The target is an anti-sigma factor antagonist from Sphingobacteriaceae.

Target sequence: MILRTHLLNNALIADIQLKEANLANAEQFKSELMSLINKGNKYVIVNFEQVIYVDSSFLGALVSALKLAMNNGGDIAVVGLNNDIRSLFQLVRLDKVFRIYTNTQEALTGA

Starting binder sequence: SNIKKKGERAIKELGLDAEYLKREVRKLFSKGPFSPEAFKKLRKIIRELAPNASEDTIDAIALYLVIFYL

The predicted pose of the binder on its target:
């Protein structure tokens, strides 16, 4: 179980319980996140605070979940990125796709 | 959040060959999604086909193709 979740202000907060988010866990992450979206959680905040490393396979998993959320009329926001991971998002322009915030509080206010 | 609509509109308005672009995406990303090197190459292809398009438009097209056709 990769995601720990709790509901706050009509958004589901999904905390990633991994230090390294890579190919070895990308499919399980995708399965868990898509299951949450299929249960009716339209607006999900994915929290990377514990994550120190991400590879392209994990980003692919995250984008697959975003496609599902958008098809259901929802969205995924991302919080807690360290500088290295934020740079990877920028290299593949996922900063233009995801709403990115420093922390969950800012994501909830839309600041 | 409207990347699908932006990408579809841009491809249509610029007269781009969507089937050609889909084939190029499949070739560039054959070894996995969201490689920075593959994304850079895709943006270059789109830029050559639409030299007057803004960087924001090129990004919208590239992200649309990778997200929805890969």
């Amino acid at each position: 179980m990769i995601l720990r979740t709790h509901l706050l202000n009509n958004a589901l907060i999904a905390d990633i319980q991994l230090k390294e988010a890579n190919l070895a866990n990308a499919e399980q992450f995708k399965s868990e996140l898509m299951s949450l979206i299929n249960k009716g959680n339209k607006y999900v905040i994915v929290n990377f605070e514990q994550v120190i490393y991400v590879d392209s396979s994990f980003l692919g998993a995250l984008v697959s979940a975003l496609k599902l959320a958008m098809n259901n009329g929802g969205d995924i926001a991302v919080v807690g990125l360290n500088n290295d991971i934020r740079s990877l998002f920028q290299l593949v322009r996922l900063d233009k796709v995801f709403r990115i915030y420093t922390n969950t509080q800012e994501a909830l206010t839309g600041a | 959040s409207n990347i699908k609509k932006k990408g579809e509109r841009a491809i249509k308005e610029l007269g781009l060959d969507a089937e050609y672009l889909k084939r190029e995406v499949r070739k560039l990303f054959s070894k996995g999604p969201f490689s920075p090197e593959a994304f850079k190459k895709l943006r270059k292809i789109i830029r050559e086909l639409a030299p007057n398009a803004s960087e924001d438009t090129i990004d919208a097209i590239a992200l649309y193709l990778v997200i929805f056709y890969l």

The structures and changes in binding described here are a prediction model's estimates, presumably sensible but never measured.

## Proline 36 to tryptophan

The binder's Pro36, in helix 3, rests against the target's Val92. What happens if we change proline 36 to tryptophan? Computed binding goes down, and the starting sequence remains our working design. The mutant cannot be placed on the target with confidence, perhaps because the bulky indole does not fit where the compact proline ring sits.

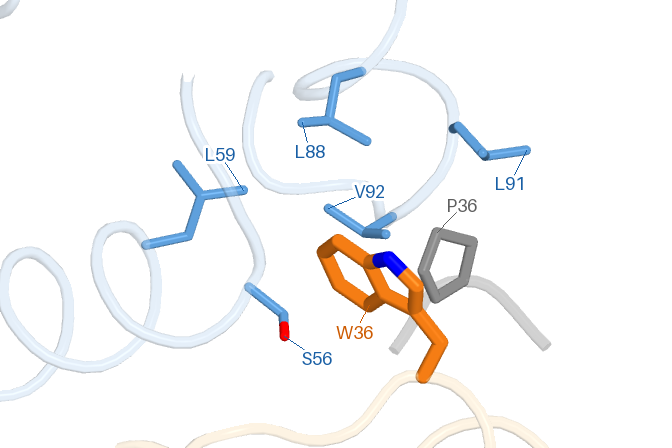
Proline 36 to tryptophan, with the old side chain in gray, the new one in orange, and target residues including Leu88, Leu91 and Val92 in blue. Dashes in these pictures mark polar contacts in a single prediction; the discussion ignores those that don't recur across predictions.

## Aspartate 59 to methionine

In binder helix 4, Asp59 lies against the target's Arg93 and forms a salt bridge with it. How does the design fare on changing aspartate 59 to methionine? Predicted affinity decreases, so the edit is dropped. No reliable binding arrangement emerges. Methionine could still lie along an arginine, but it cannot pair with the positive charge, which is probably the loss that matters.

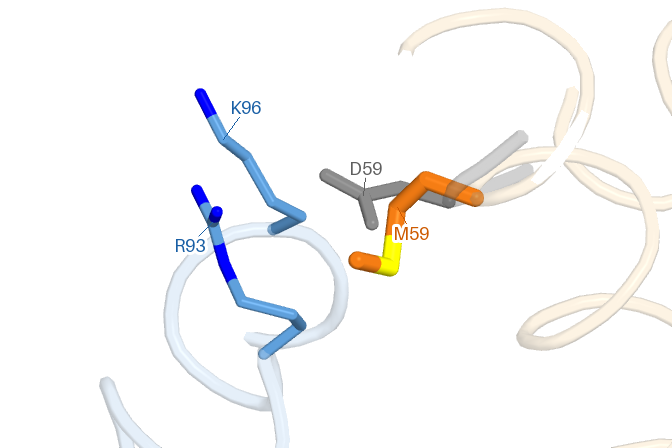
Aspartate 59 to methionine, beside target Arg93 and Lys96.

## Proline 33 to alanine

Pro33, in a binder loop, only grazes the target's Ser56 and Gly60. What would you expect from proline 33 to alanine? Predicted binding is improved, and this mutant becomes the working design.

Ala33 settles against Ser56, and the neighboring binder residue, Phe34, gains a hydrogen bond between its backbone and that of Ser56. Farther away, binder Pro36 picks up target Leu88, and binder Ile3 meets target Val97. Proline's ring restricts the backbone, so removing it may let the loop seat more comfortably.

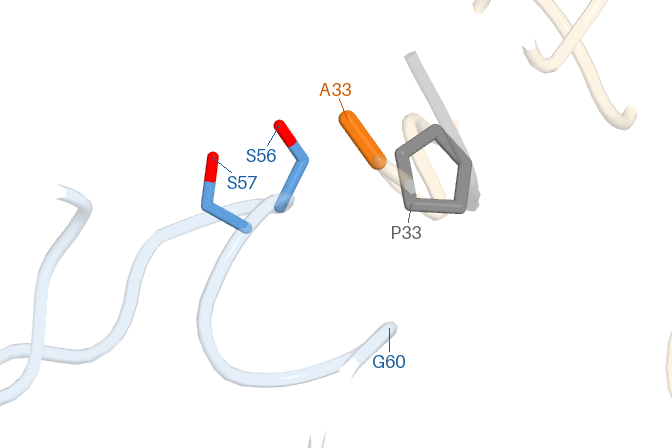
Proline 33 to alanine, near target Ser56, Ser57 and Gly60.

## Phenylalanine 34 to leucine

Besides its backbone bond to target Ser56, the binder's Phe34 contacts a hydrophobic patch formed by the target's Leu59, Val63, Val92 and Leu94. Which way does phenylalanine 34 to leucine take us? Computed binding goes up sharply, and Leu34 joins Ala33 in the working design.

Leucine keeps the hydrogen bond and still touches Leu59, Val92 and Leu94, while giving up Val63. The contacts alone do not explain so large a gain. A smaller, branched side chain may fit this patch with less strain than a flat ring.

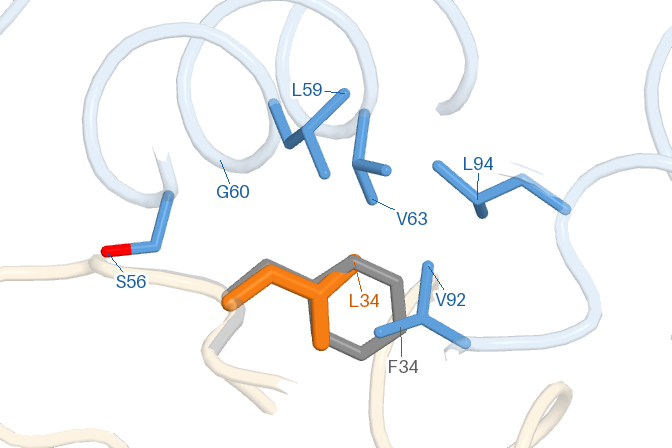
Phenylalanine 34 to leucine, among target Ser56, Leu59, Val63, Val92 and Leu94.

## Phenylalanine 39 to leucine

Phe39, in binder helix 3, lies against the target's Val92 and Arg93. What does the same substitution, phenylalanine 39 to leucine, do here? It is predicted to be deleterious, so Phe39 stays.

Leu39 holds on to Val92 but no longer reaches Arg93. Binder Asp59 also stops packing against that arginine, and binder Pro36 loses target Leu88. The aromatic ring's length and broad face probably help support Arg93 and the contacts around it.

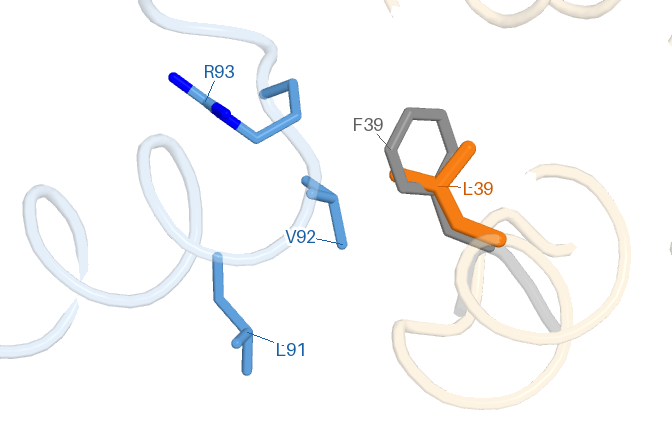
Phenylalanine 39 to leucine, with target Leu91, Val92 and Arg93.

## Lysine 40 to methionine

The binder's Lys40, also in helix 3, makes no lasting contact with the target. Does changing lysine 40 to methionine matter? Predicted affinity increases, and Met40 is carried forward.

The methionine just brushes the target's Leu91 and Arg93, too lightly to give a firm explanation. Removing a positive charge near Arg93 may help, as may offering a nonpolar side chain to Leu91.

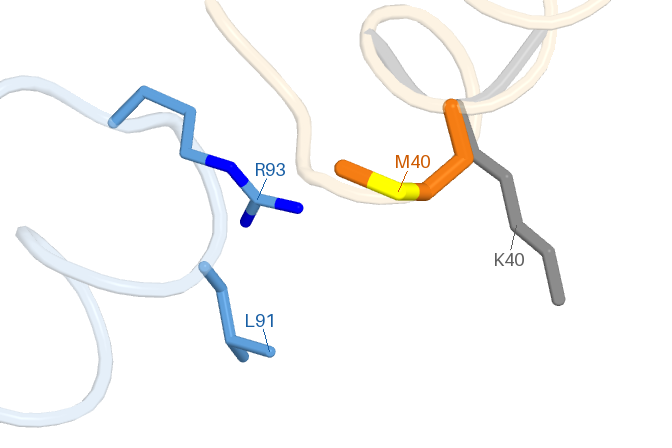
Lysine 40 to methionine, near target Leu91 and Arg93.

## Isoleucine 67 to alanine

From binder helix 4, Ile67 presses against the target's Val63, Lys67 and Val97. What follows from changing isoleucine 67 to alanine? Predicted binding is greatly reduced, and the working design keeps its isoleucine. The mutant's position on the target becomes uncertain. Presumably a lone methyl group cannot fill the space between the valines and the hydrocarbon stem of the lysine.

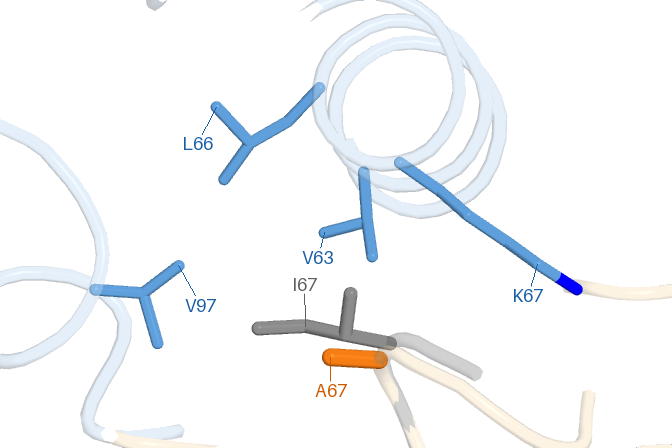
Isoleucine 67 to alanine, with target Val63, Leu66, Lys67 and Val97.

## Aspartate 59 to glycine

In the working design, Asp59 rests on target Arg93 and now forms salt bridges with both Arg93 and target Lys96. Where does aspartate 59 to glycine lead? Computed binding goes down steeply, and the edit is discarded.

Gly59 has no consistent partner on the target. Binder Leu34 also shifts from target Val92 and Leu94 toward Gly60 and Val63, and binder Pro36 loses target Leu88. As with methionine, the missing negative charge is the likely cause, and glycine may loosen the helix as well.

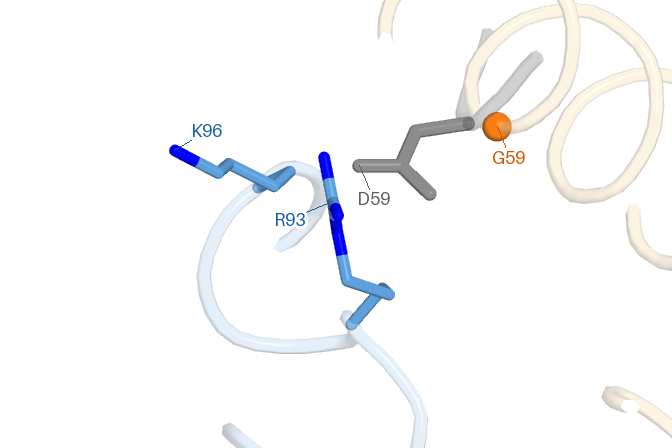
Aspartate 59 to glycine, beside target Arg93 and Lys96.

## Phenylalanine 39 to tyrosine

Return to the binder's Phe39 and its target partners, Val92 and Arg93. What if we add a hydroxyl by changing phenylalanine 39 to tyrosine? Predicted binding is essentially unchanged, and we keep phenylalanine. Tyr39 touches both partners, which leucine does not. This suggests that the aromatic ring is the useful feature and that the hydroxyl adds little.

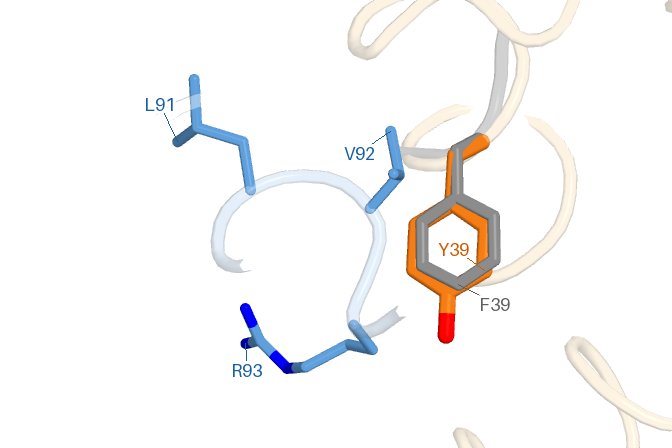
Phenylalanine 39 to tyrosine, with target Leu91, Val92 and Arg93.

## Isoleucine 67 to aspartate

The binder's Ile67 touches the target's positively charged Lys67 as well as its Val63 and Val97. How would isoleucine 67 to aspartate turn out? Predicted affinity decreases markedly, so the working design stands.

There is no dependable model of this mutant bound to the target. Aspartate could in principle pair with the lysine, but burying a charge against valines is costly. Together with the alanine result, this points to a need for hydrophobic bulk.

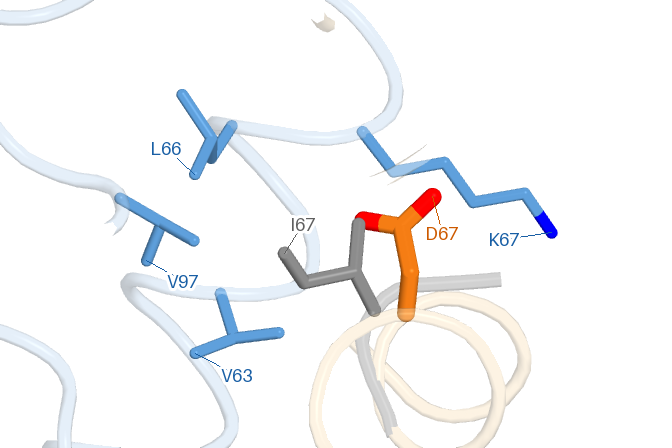
Isoleucine 67 to aspartate, laid onto the earlier design's pose, with target Val63, Leu66, Lys67 and Val97.

## Alanine 33 to proline

The binder's Ala33 sits against target Ser56. With Leu34 and Met40 now in the binder, what comes of reverting alanine 33 to proline? The edit is predicted to be strongly deleterious, and alanine stays. Pro33 touches both Ser56 and target Ser57, so lost contact does not account for the result. The likelier cause is again proline's constraint on the loop backbone.

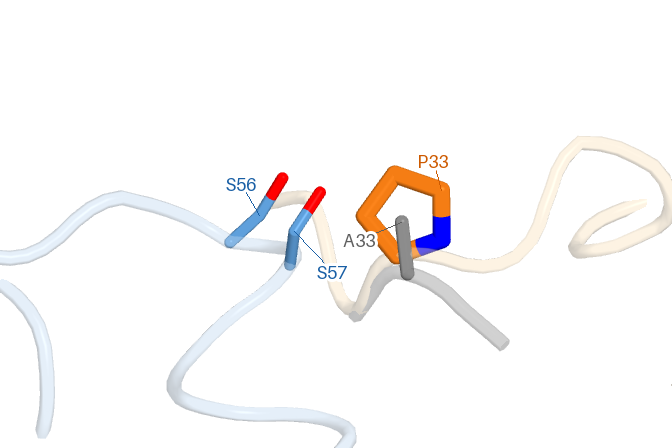
Alanine 33 to proline, near target Ser56 and Ser57.

## Alanine 33 to tyrosine

Ala33 offers target Ser56 only a small side chain. What does a much larger one do, if we change alanine 33 to tyrosine? Computed binding stays about level, and the edit is not adopted. Tyr33 reaches the target's Leu23 and Ser57 as well as Ser56. The extra contact brings no evident benefit, suggesting that backbone freedom matters more here than side chain size.

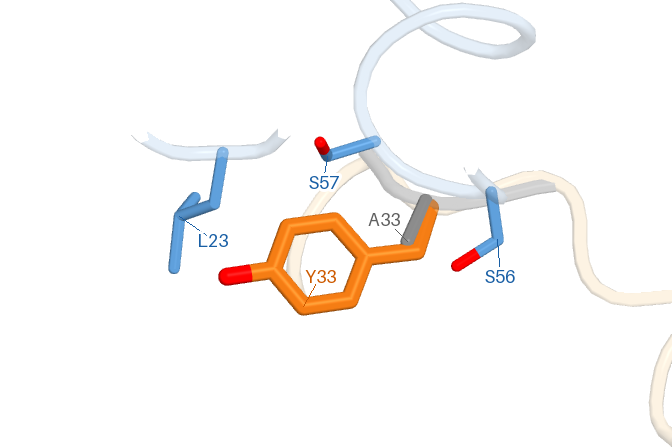
Alanine 33 to tyrosine, with target Leu23, Ser56 and Ser57.

## Arginine 43 to lysine

Arg43, in binder helix 3, holds its positive charge close to that of the target's Arg93. What is the effect of arginine 43 to lysine? It is predicted to be neutral, so Arg43 remains.

Lys43 makes no persistent contact with the target, while binder Leu63 gains one with target Lys96. Perhaps the repulsion is mild to begin with, or perhaps lysine, being positive too, does little to relieve it.

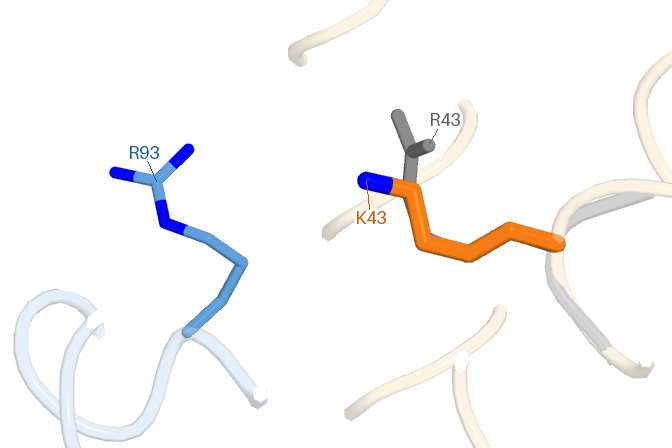
Arginine 43 to lysine, near target Arg93.

## Proline 36 to aspartate

The binder's Pro36 now nestles against the target's Leu88, Leu91 and Val92. How does this patch respond to proline 36 to aspartate? Predicted binding is reduced, and proline is retained.

Asp36 keeps only Leu91. Binder Leu34 trades target Val92 and Leu94 for Gly60 and Val63, and binder Phe39 loses target Arg93. A carboxylate probably suits this nonpolar surface poorly, and the tryptophan result suggests that the side chain should also be compact.

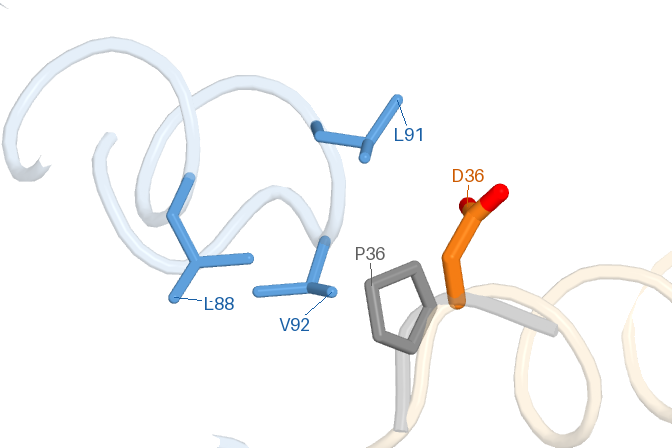
Proline 36 to aspartate, with target Leu88, Leu91 and Val92.

## Leucine 70 to glutamine

At the binder's C terminus, Leu70 makes only glancing contact with target Gly60. What happens when we make it polar, changing leucine 70 to glutamine? Predicted affinity holds roughly steady, and the working design keeps leucine.

Gln70 skims the target's Gly60, Val63 and Ser64, while binder Phe68 loses its contact with target Met70. Neither side chain at the binder's tip engages firmly, which may be why the exchange matters so little.

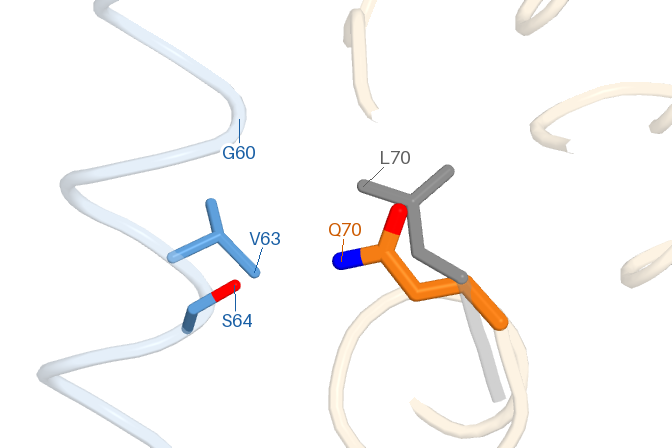
Leucine 70 to glutamine, near target Gly60, Val63 and Ser64.

## Alanine 33 to isoleucine

In the binder's loop, Ala33 still leans on target Ser56. What about a branched side chain, from alanine 33 to isoleucine? Predicted binding is about unchanged, so alanine is kept.

Ile33 also rests on Ser56. Binder Leu34 gains a further backbone hydrogen bond to that serine, and binder Leu63 touches target Lys96, with no apparent net benefit. This fits a position that tolerates varied side chains but disfavors proline.

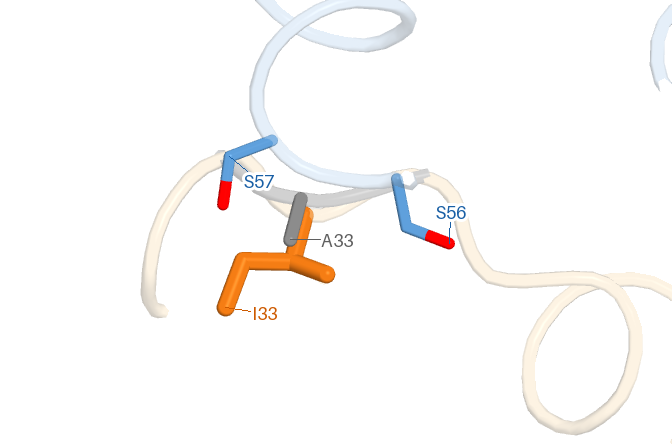
Alanine 33 to isoleucine, beside target Ser56 and Ser57.

## What the target wants from a binder

The best design overall carries proline 33 to alanine, phenylalanine 34 to leucine and lysine 40 to methionine. Its predicted binding is greatly improved over the start, and its interface is modelled with confidence.

Final binder sequence: SNIKKKGERAIKELGLDAEYLKREVRKLFSKGALSPEAFMKLRKIIRELAPNASEDTIDAIALYLVIFYL

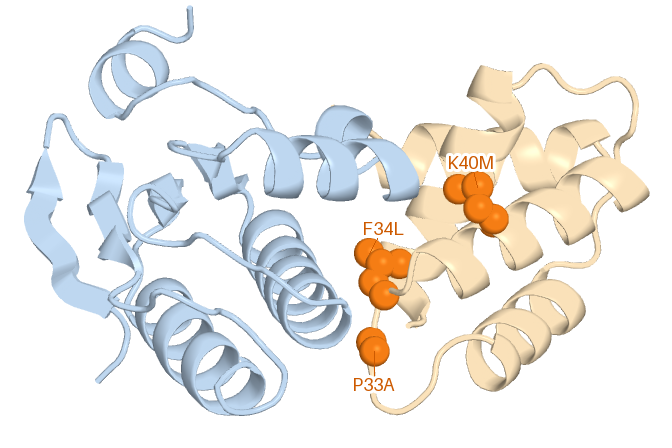
The whole final complex, with the target in pale blue, the binder in pale orange, and side chains that differ from the start as orange spheres.

The predictions favor well-fitted nonpolar side chains on the target's hydrophobic surface. They prefer leucine to phenylalanine at binder position 34, against target Leu59, Val92 and Leu94. They also favor the binder's compact Pro36 against target Leu88, Leu91 and Val92, and the bulk of its Ile67 against target Val63, Lys67 and Val97.

Around the target's Arg93, they favor an aromatic ring at binder position 39, methionine over lysine at 40, and a negative charge at 59, which also pairs with target Lys96. The binder's Asp56 and Leu63 contact this region too, but no mutant tests them. Binder positions 43 and 70 tolerate the edits tried, and 33 accepts alanine, tyrosine or isoleucine.

For predicted affinity, the things to avoid in the binder are proline at 33, a bulky or acidic residue at 36, loss of the ring at 39, loss of the charge at 59, and a small or acidic residue at 67.